Engineer: A tryptophan sits on the strand where this Hyphomicrobiales dehydratase meets our 92-residue minibinder. The target sequence is MGLTYEEFAPGAVHEMPGRVVTEADISAFAELTGDYNPLHVDAAYAAACGYGSIITHGPMIVGIAFGLASPLLNGTVIGLLDIAWSFKRAVWPGDTVSARVAVRDKRPSRQADRGVVELALEIFNQRREVVQTATAKVLVRRQHSQGLG

The starting binder is SVVDDQAEALLALVERDEYSDAIIDYRLRRDDDDFELTVRIPPGSAAGRLLAVALMNIGSVPVPAADDDRTVTVRLTFHDDGTQTTRIRRSS

Predicted starting complex, target first:
């Protein structure tokens, strides 16, 4: 079960264990989304562009990072209000990506059963280089959603 | 240049005839090596949602190992009235 609004502490940092990204992940994401840009499916093309080999889709890595953050979010996040992400470095098959989740701020919502939590994510490769960053505002269930005083 | 090509690809996409009724409006601002495209999508626009995915994919390709400290940022905002804003910005 993820954290409730009350359990998110501004200033807290959560380190999420990594996972290896594979060519199979890339193939599955291309098929799911229809994004067959040759950077992701054609090694000779990607090499000619200066990447050496195929690279992952940027949005796939954001999705994986939220998956890595699921211990904080599962069952208590009710919605996404805003997300921004930035792409800093390519990610190759065989890389391990991990995530650091910082709780920036939180505020009550108009509805008493929930609040807004602001998160900052840094996504790293196995060399500790930042490959992507993200910020998100998520709507989170409160521990005490009942108005029974 | 790579920046001009990316900005032109984004602009060409939002200007396609099939999206003329799919969005509220768009705005592209360019300044030297920076750009910002903003697209507003009305509630229930399936074509607008597909456009947003296509814009995100074009904007999500990082520049290869260069001395460039600029990044491309994608932001999606889901507003209370059901509209959606997609913003793609390249800046330092």
């Amino acid at each position: 079960m993820g954290l409730t609004y009350e359990e998110f502490a501004p200033g807290a940092v959560h380190e999420m264990p990594g996972r290896v990204v594979t060519e199979a992940d890339i193939s599955a994401f291309a098929e799911l989304t229809g994004d067959y840009n040759p950077l992701h499916v054609d090694a000779a093309y990607a090499a000619a562009c200066g990447y050496g080999s195929i690279i992952t889709h940027g949005p796939m890595i954001v999705g994986i990072a939220f998956g890595l953050a699921s211990p904080l979010l599962n069952g208590t996040v009710i919605g996404l209000l805003d997300i921004a992400w930035s792409f800093k470095r390519a990610v190759w098959p065989g890389d391990t990506v991990s995530a650091r989740v910082a709780v920036r701020d939180k505020r009550p919502s108009r509805q008493a059963d929930r609040g807004v939590v602001e998160l900052a994510l840094e996504i790293f490769n196995q060399r500790r280089e930042v490959v992507q960053t993200a910020t998100a505002k998520v709507l989170v269930r409160r521990q005490h959603s009942q108005g029974l005083g | 240049s790579v920046v001009d090509d990316q900005a032109e690809a984004l602009l060409a996409l939002v200007e396609r005839d099939e999206y003329s009724d799919a969005i509220i409006d768009y705005r592209l601002r360019r300044d030297d090596d920076d750009f910002e495209l903003t697209v507003r999508i009305p509630p229930g626009s399936a074509a607008g949602r597909l456009l947003a995915v296509a814009l995100m994919n074009i904007g999500s390709v990082p520049v290869p190992a260069a001395d460039d400290d600029r990044t491309v940022t994608v932001r999606l905002t889901f507003h209370d009235d059901g509209t959606q804003t997609t913003r793609i910005r390249r800046s330092s």

Analyst: That is target Trp85. The binder's third strand pairs with its strand, and the binder's second helix lies alongside. None of these binders has been made or assayed, so all structures and outcomes are predictions.

Engineer: Binder Asn57, on that helix, rests against target Asp35. What does N57D do to the strength of the complex?

Analyst: It is predicted to strengthen it greatly, and is carried forward. Asp57 hydrogen-bonds to target His40 and touches His57 and Pro59, which probably outweighs the like charge of Asp35.

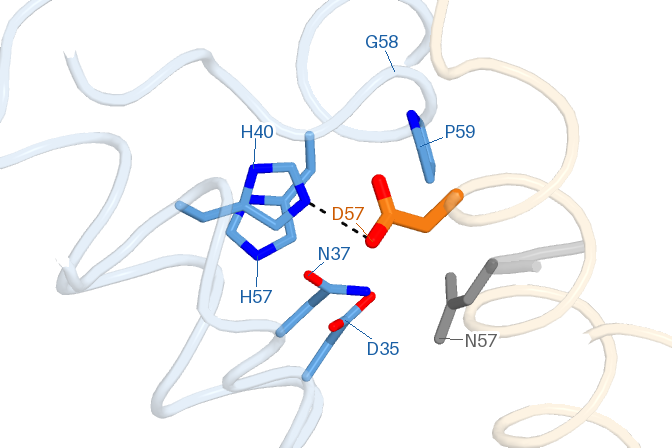
N57D, with the old side chain gray, the new one orange, and target residues including Asp35, His40 and His57 blue. Here and below, any dashes link polar atoms that lie close in one sampled model; some don't hold up in repeat predictions, and the text doesn't count them.

Engineer: Binder Met56 touches target Pro59 and Phe87, and binder Pro64 meets target Tyr51. Does changing both along with Asp57, as M56I/D57A/P64K, make the binder stickier?

Analyst: No, far less sticky in the prediction, with no reliable placement. Losing the bond to target His40 may contribute, but the mutations aren't separated.

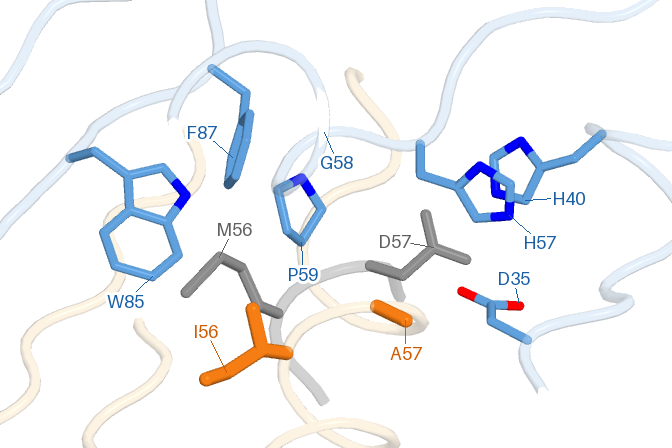
D57A and M56I near target His40, Pro59 and Phe87.

Engineer: On the binder's strand, Thr73 and Thr77 hydrogen-bond to target Ser86 and Asp82, respectively. How does M56I/T73V/T77H look for binding?

Analyst: Unremarkable, with predicted binding about unchanged, so it isn't kept. Ile56 and His77 retain their partners, while Val73 gives up its hydrogen bond, which seems dispensable.

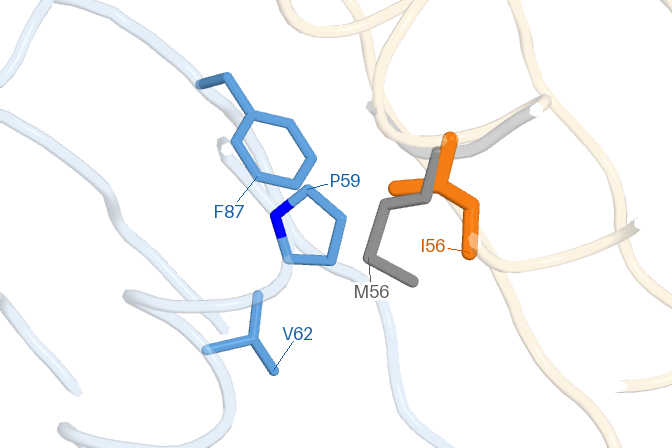
M56I beside target Pro59, Val62 and Phe87.

Engineer: Binder Arg75 forms a salt bridge with target Asp82 and touches Ala84. What does R75S do to the complex?

Analyst: Weakens it, as modelled. Serine still reaches Ala84, but is short and uncharged, so the missing salt bridge is the likely cost.

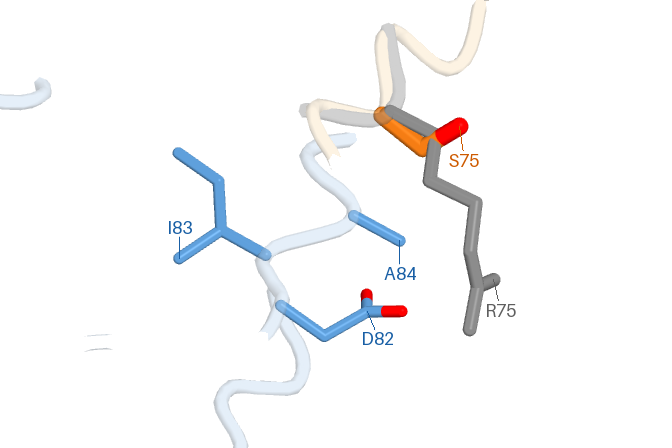
R75S beside target Asp82 and Ala84.

Engineer: Binder Phe78 lies against target Leu80 and Leu81. Does F78M make it stickier?

Analyst: No, it is expected to be less sticky. The backbone bond to Leu81 survives, but the packing goes. A flat ring probably covers those leucines better than a flexible chain.

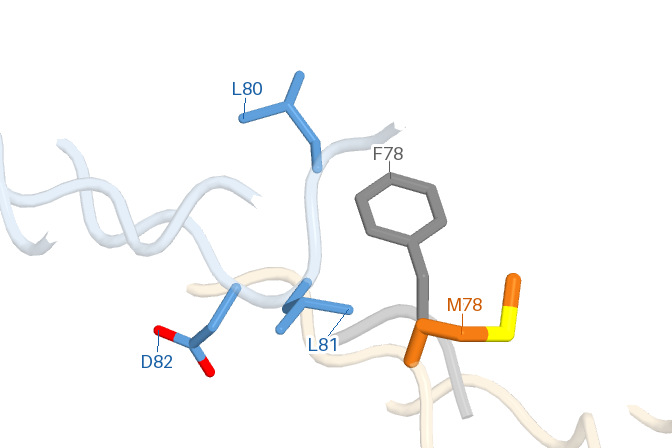
F78M beside target Leu80 and Leu81.

Engineer: Binder Val61 touches target Leu39 and Tyr51. How does D57Q/V61N/R75V look, also replacing the partners of target His40 and Asp82?

Analyst: Very poor; computed binding deteriorates sharply, and no dependable pose emerges. Removing two charged contacts while making a greasy one polar could all contribute.

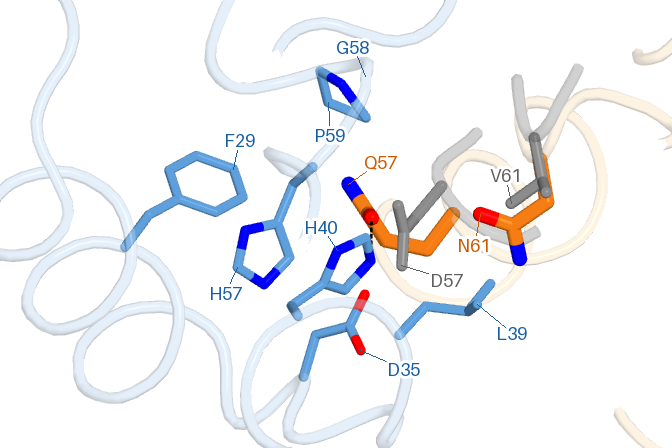
D57Q and V61N near target Asp35, Leu39 and His40.

Engineer: Binder Asp57 still sits close to negatively charged target Asp35. What does D57R do to the complex?

Analyst: It weakens the predicted complex, even though arginine forms a salt bridge with Asp35. The contacts with target His40, His57 and Pro59 disappear, suggesting that fitting among them matters more than pairing charges.

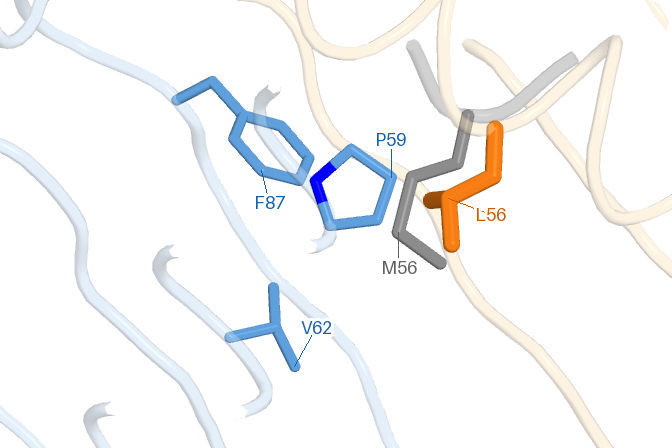
D57R near target Asp35, His40 and His57.

Engineer: Back to binder Met56, against target Pro59 and Phe87. Does M56L make it stickier?

Analyst: No, less sticky by prediction. Leucine keeps both partners, but binder Val53 loses target Pro59, and binder Asp57 loses its packing against the target histidines. Leucine's shape may nudge the helix.

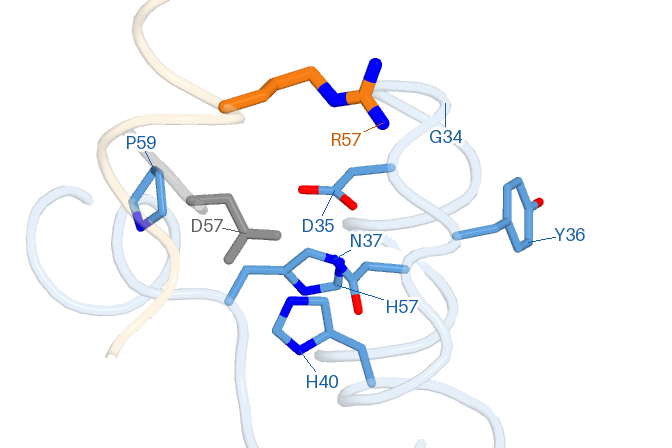
M56L beside target Pro59 and Phe87.

Engineer: Binder Val74 pairs backbones with target Trp85 and touches Phe87. How does V74W look?

Analyst: Unremarkable, with modelled binding much the same. Tryptophan keeps the pairing and reaches target Ile83, but neighbouring binder residues lose packing, perhaps cancelling any gain. N57D alone remains the best design so far.

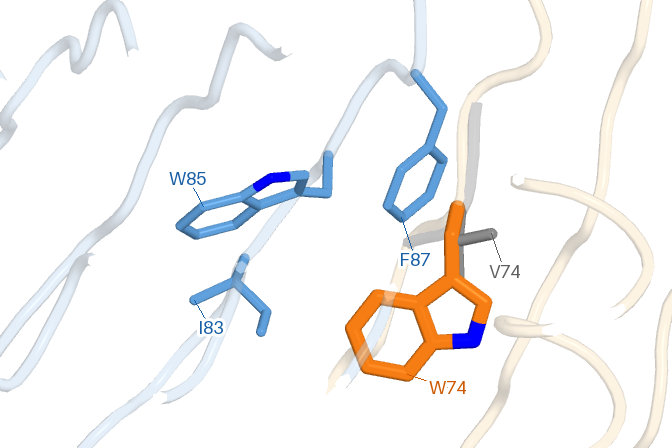
V74W beside target Ile83, Trp85 and Phe87.

Engineer: Binder Val63, late in the second helix, has no lasting target contact. What does V63S do to the complex?

Analyst: Strengthens it greatly in the prediction, so it joins N57D. Serine only grazes target Tyr51, and the contacts don't explain the gain.

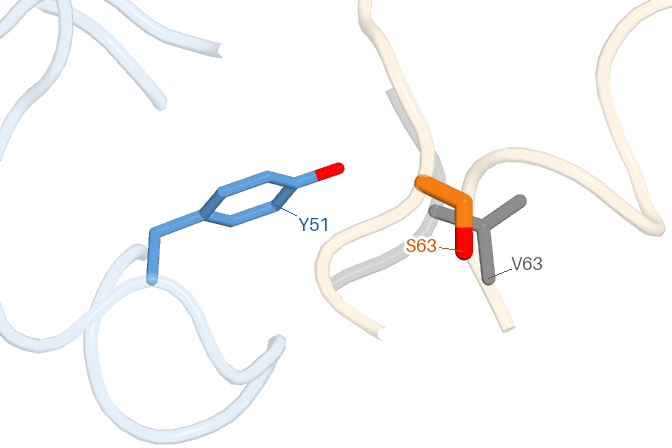
V63S near target Tyr51.

Engineer: Binder Leu50 brushes target Thr33, Val61 meets target Leu39 and Tyr51, and Thr73 contacts target Ala84 and Ser86. Does L50R/V61I/T73V make it stickier?

Analyst: Yes, it is predicted to be stickier, and all three are kept. Arg50 makes no steady contact, Ile61 holds target Leu39, and Val73 holds target Ala84. Binder Asp57 gains a hydrogen bond to the backbone of target Gly58, while binder Val72 loses its pairing with target Phe87. No single mutation can take the credit.

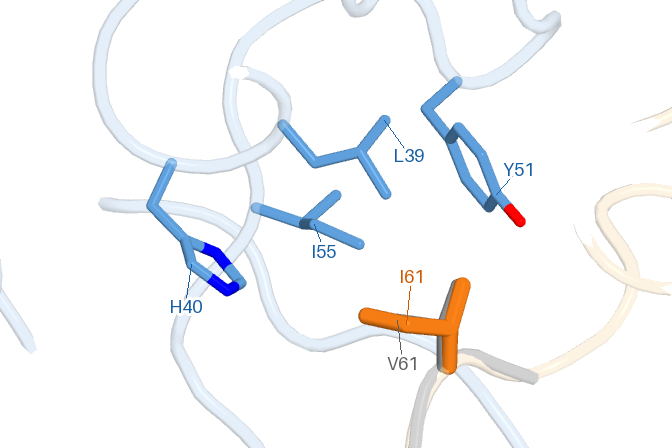
V61I near target Leu39 and Tyr51.

Engineer: Binder Ala22, in a loop, and Asp25, in the first strand, lack steady target contacts, while Pro64 rests on target Gly50 and Tyr51. How does A22V/D25S/P64L look?

Analyst: Very poor; expected binding falls steeply, with no trustworthy pose. The proline is the natural suspect, though this variant doesn't isolate it.

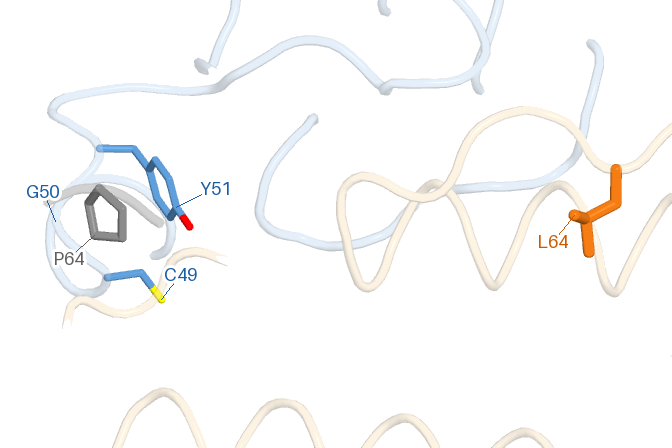
P64L near target Gly50 and Tyr51, with the variant laid onto the earlier design's pose.

Engineer: What does P64L alone do to the complex?

Analyst: Weakens it greatly, as computed. Leucine touches target Tyr51, Phe87, Arg89 and Ala90, but binder Ser60 and Pro62 lose hydrogen bonds to target Gly58 and Tyr51. In this setting, the rigid proline may position the helix end.

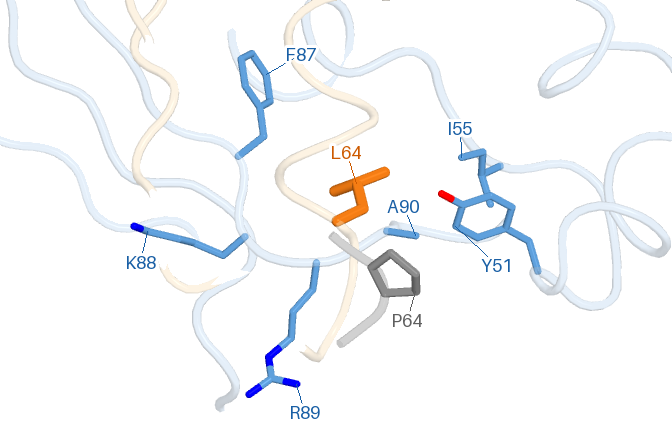
P64L near target Tyr51, Arg89 and Ala90, with the old binder laid onto the new pose.

Engineer: Besides that backbone bond, binder Pro62 touches target Arg89 and Ala90. Does P62E/P64V/V73T, replacing both prolines and restoring the threonine, make it stickier?

Analyst: No, far less sticky as modelled. Thr73 regains target Ser86 and Val64 touches target Tyr51, but Glu62 finds no steady partner. Disturbing the helix end plausibly outweighs the restored bond.

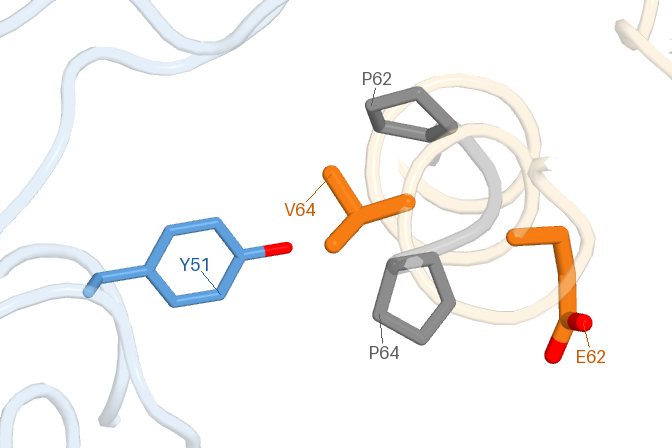
P64V and P62E near target Tyr51, with the old binder laid onto the new pose.

Engineer: How does P64A look, with a small side chain where proline meets target Gly50 and Tyr51?

Analyst: Very poor; predicted binding drops a long way. Alanine holds neither contact, and binder Ser60 again loses target Gly58. Excess bulk therefore seems an incomplete explanation for the losses at this position.

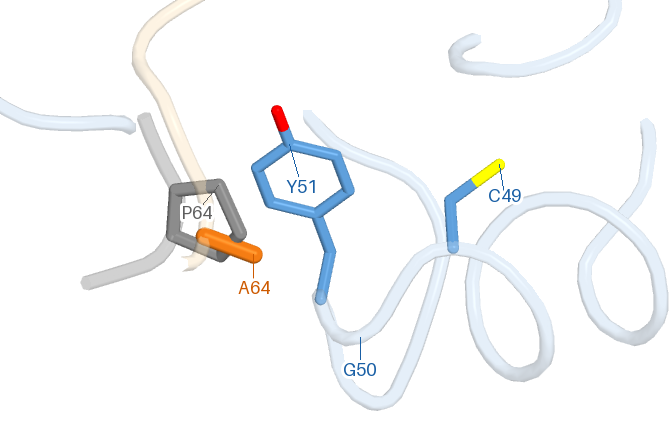
P64A near target Cys49, Gly50 and Tyr51.

Engineer: Both binder prolines still contact target Tyr51, and binder Arg70, in a loop, has no regular partner. What does P62I/P64L/R70V do to the complex?

Analyst: It is predicted to strengthen it, and is kept. Leu64 lies against target Arg89 and Ala90, while binder Ser63 now touches target Phe87 and hydrogen-bonds to its backbone. Ile62 and Val70 make no lasting contacts. Since P64L alone fares badly, one or both companions probably let the helix end settle differently.

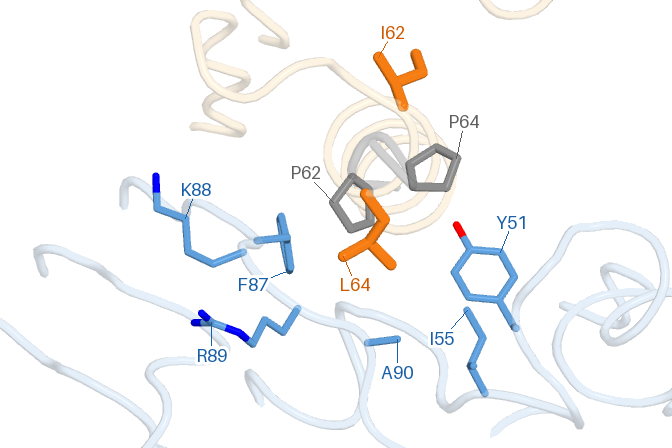
P64L and P62I near target Phe87, Arg89 and Ala90, with the old binder laid onto the new pose.

Engineer: Which design is best overall?

Analyst: That one, carrying L50R/N57D/V61I/P62I/V63S/P64L/R70V/T73V. Its interface is confidently modelled, and its predicted binding is far better than the starting binder's. Its sequence is SVVDDQAEALLALVERDEYSDAIIDYRLRRDDDDFELTVRIPPGSAAGRRLAVALMDIGSIISLAADDDVTVVVRLTFHDDGTQTTRIRRSS

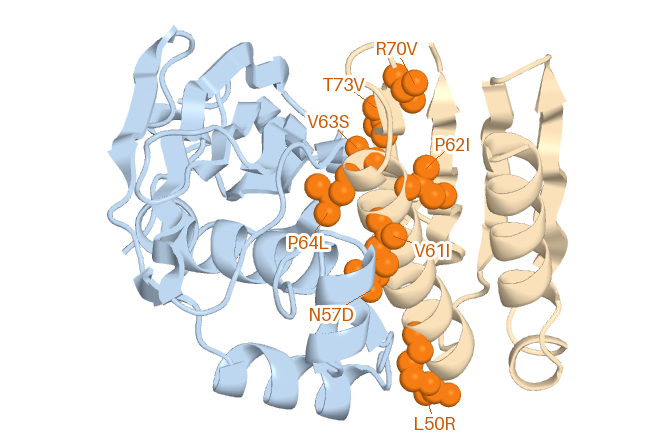
The final complex, with the target pale blue, the binder pale orange, and side chains that differ from the start as orange spheres.

Engineer: So what does this target want from a binder?

Analyst: The predictions favor a strand whose positions 74, 76 and 78 pair backbones with target Trp85, Ile83 and Leu81. On it, they prefer Arg75 to serine for reaching target Asp82, and Phe78 to methionine for covering the target leucines. Extra bulk at 74 adds nothing evident.

On the binder's helix, they favor Asp57 against target His40, His57 and Gly58, surrounded by hydrophobic side chains: Val53 and Met56 on target Pro59, and Ile61 on target Leu39. Small, polar serine suits 63. They argue against arginine at 57, leucine at 56, and swapping Pro64 alone for alanine or leucine. Leu64 is favored only in the company of Ile62 and Val70, so changes around the helix end are best judged together.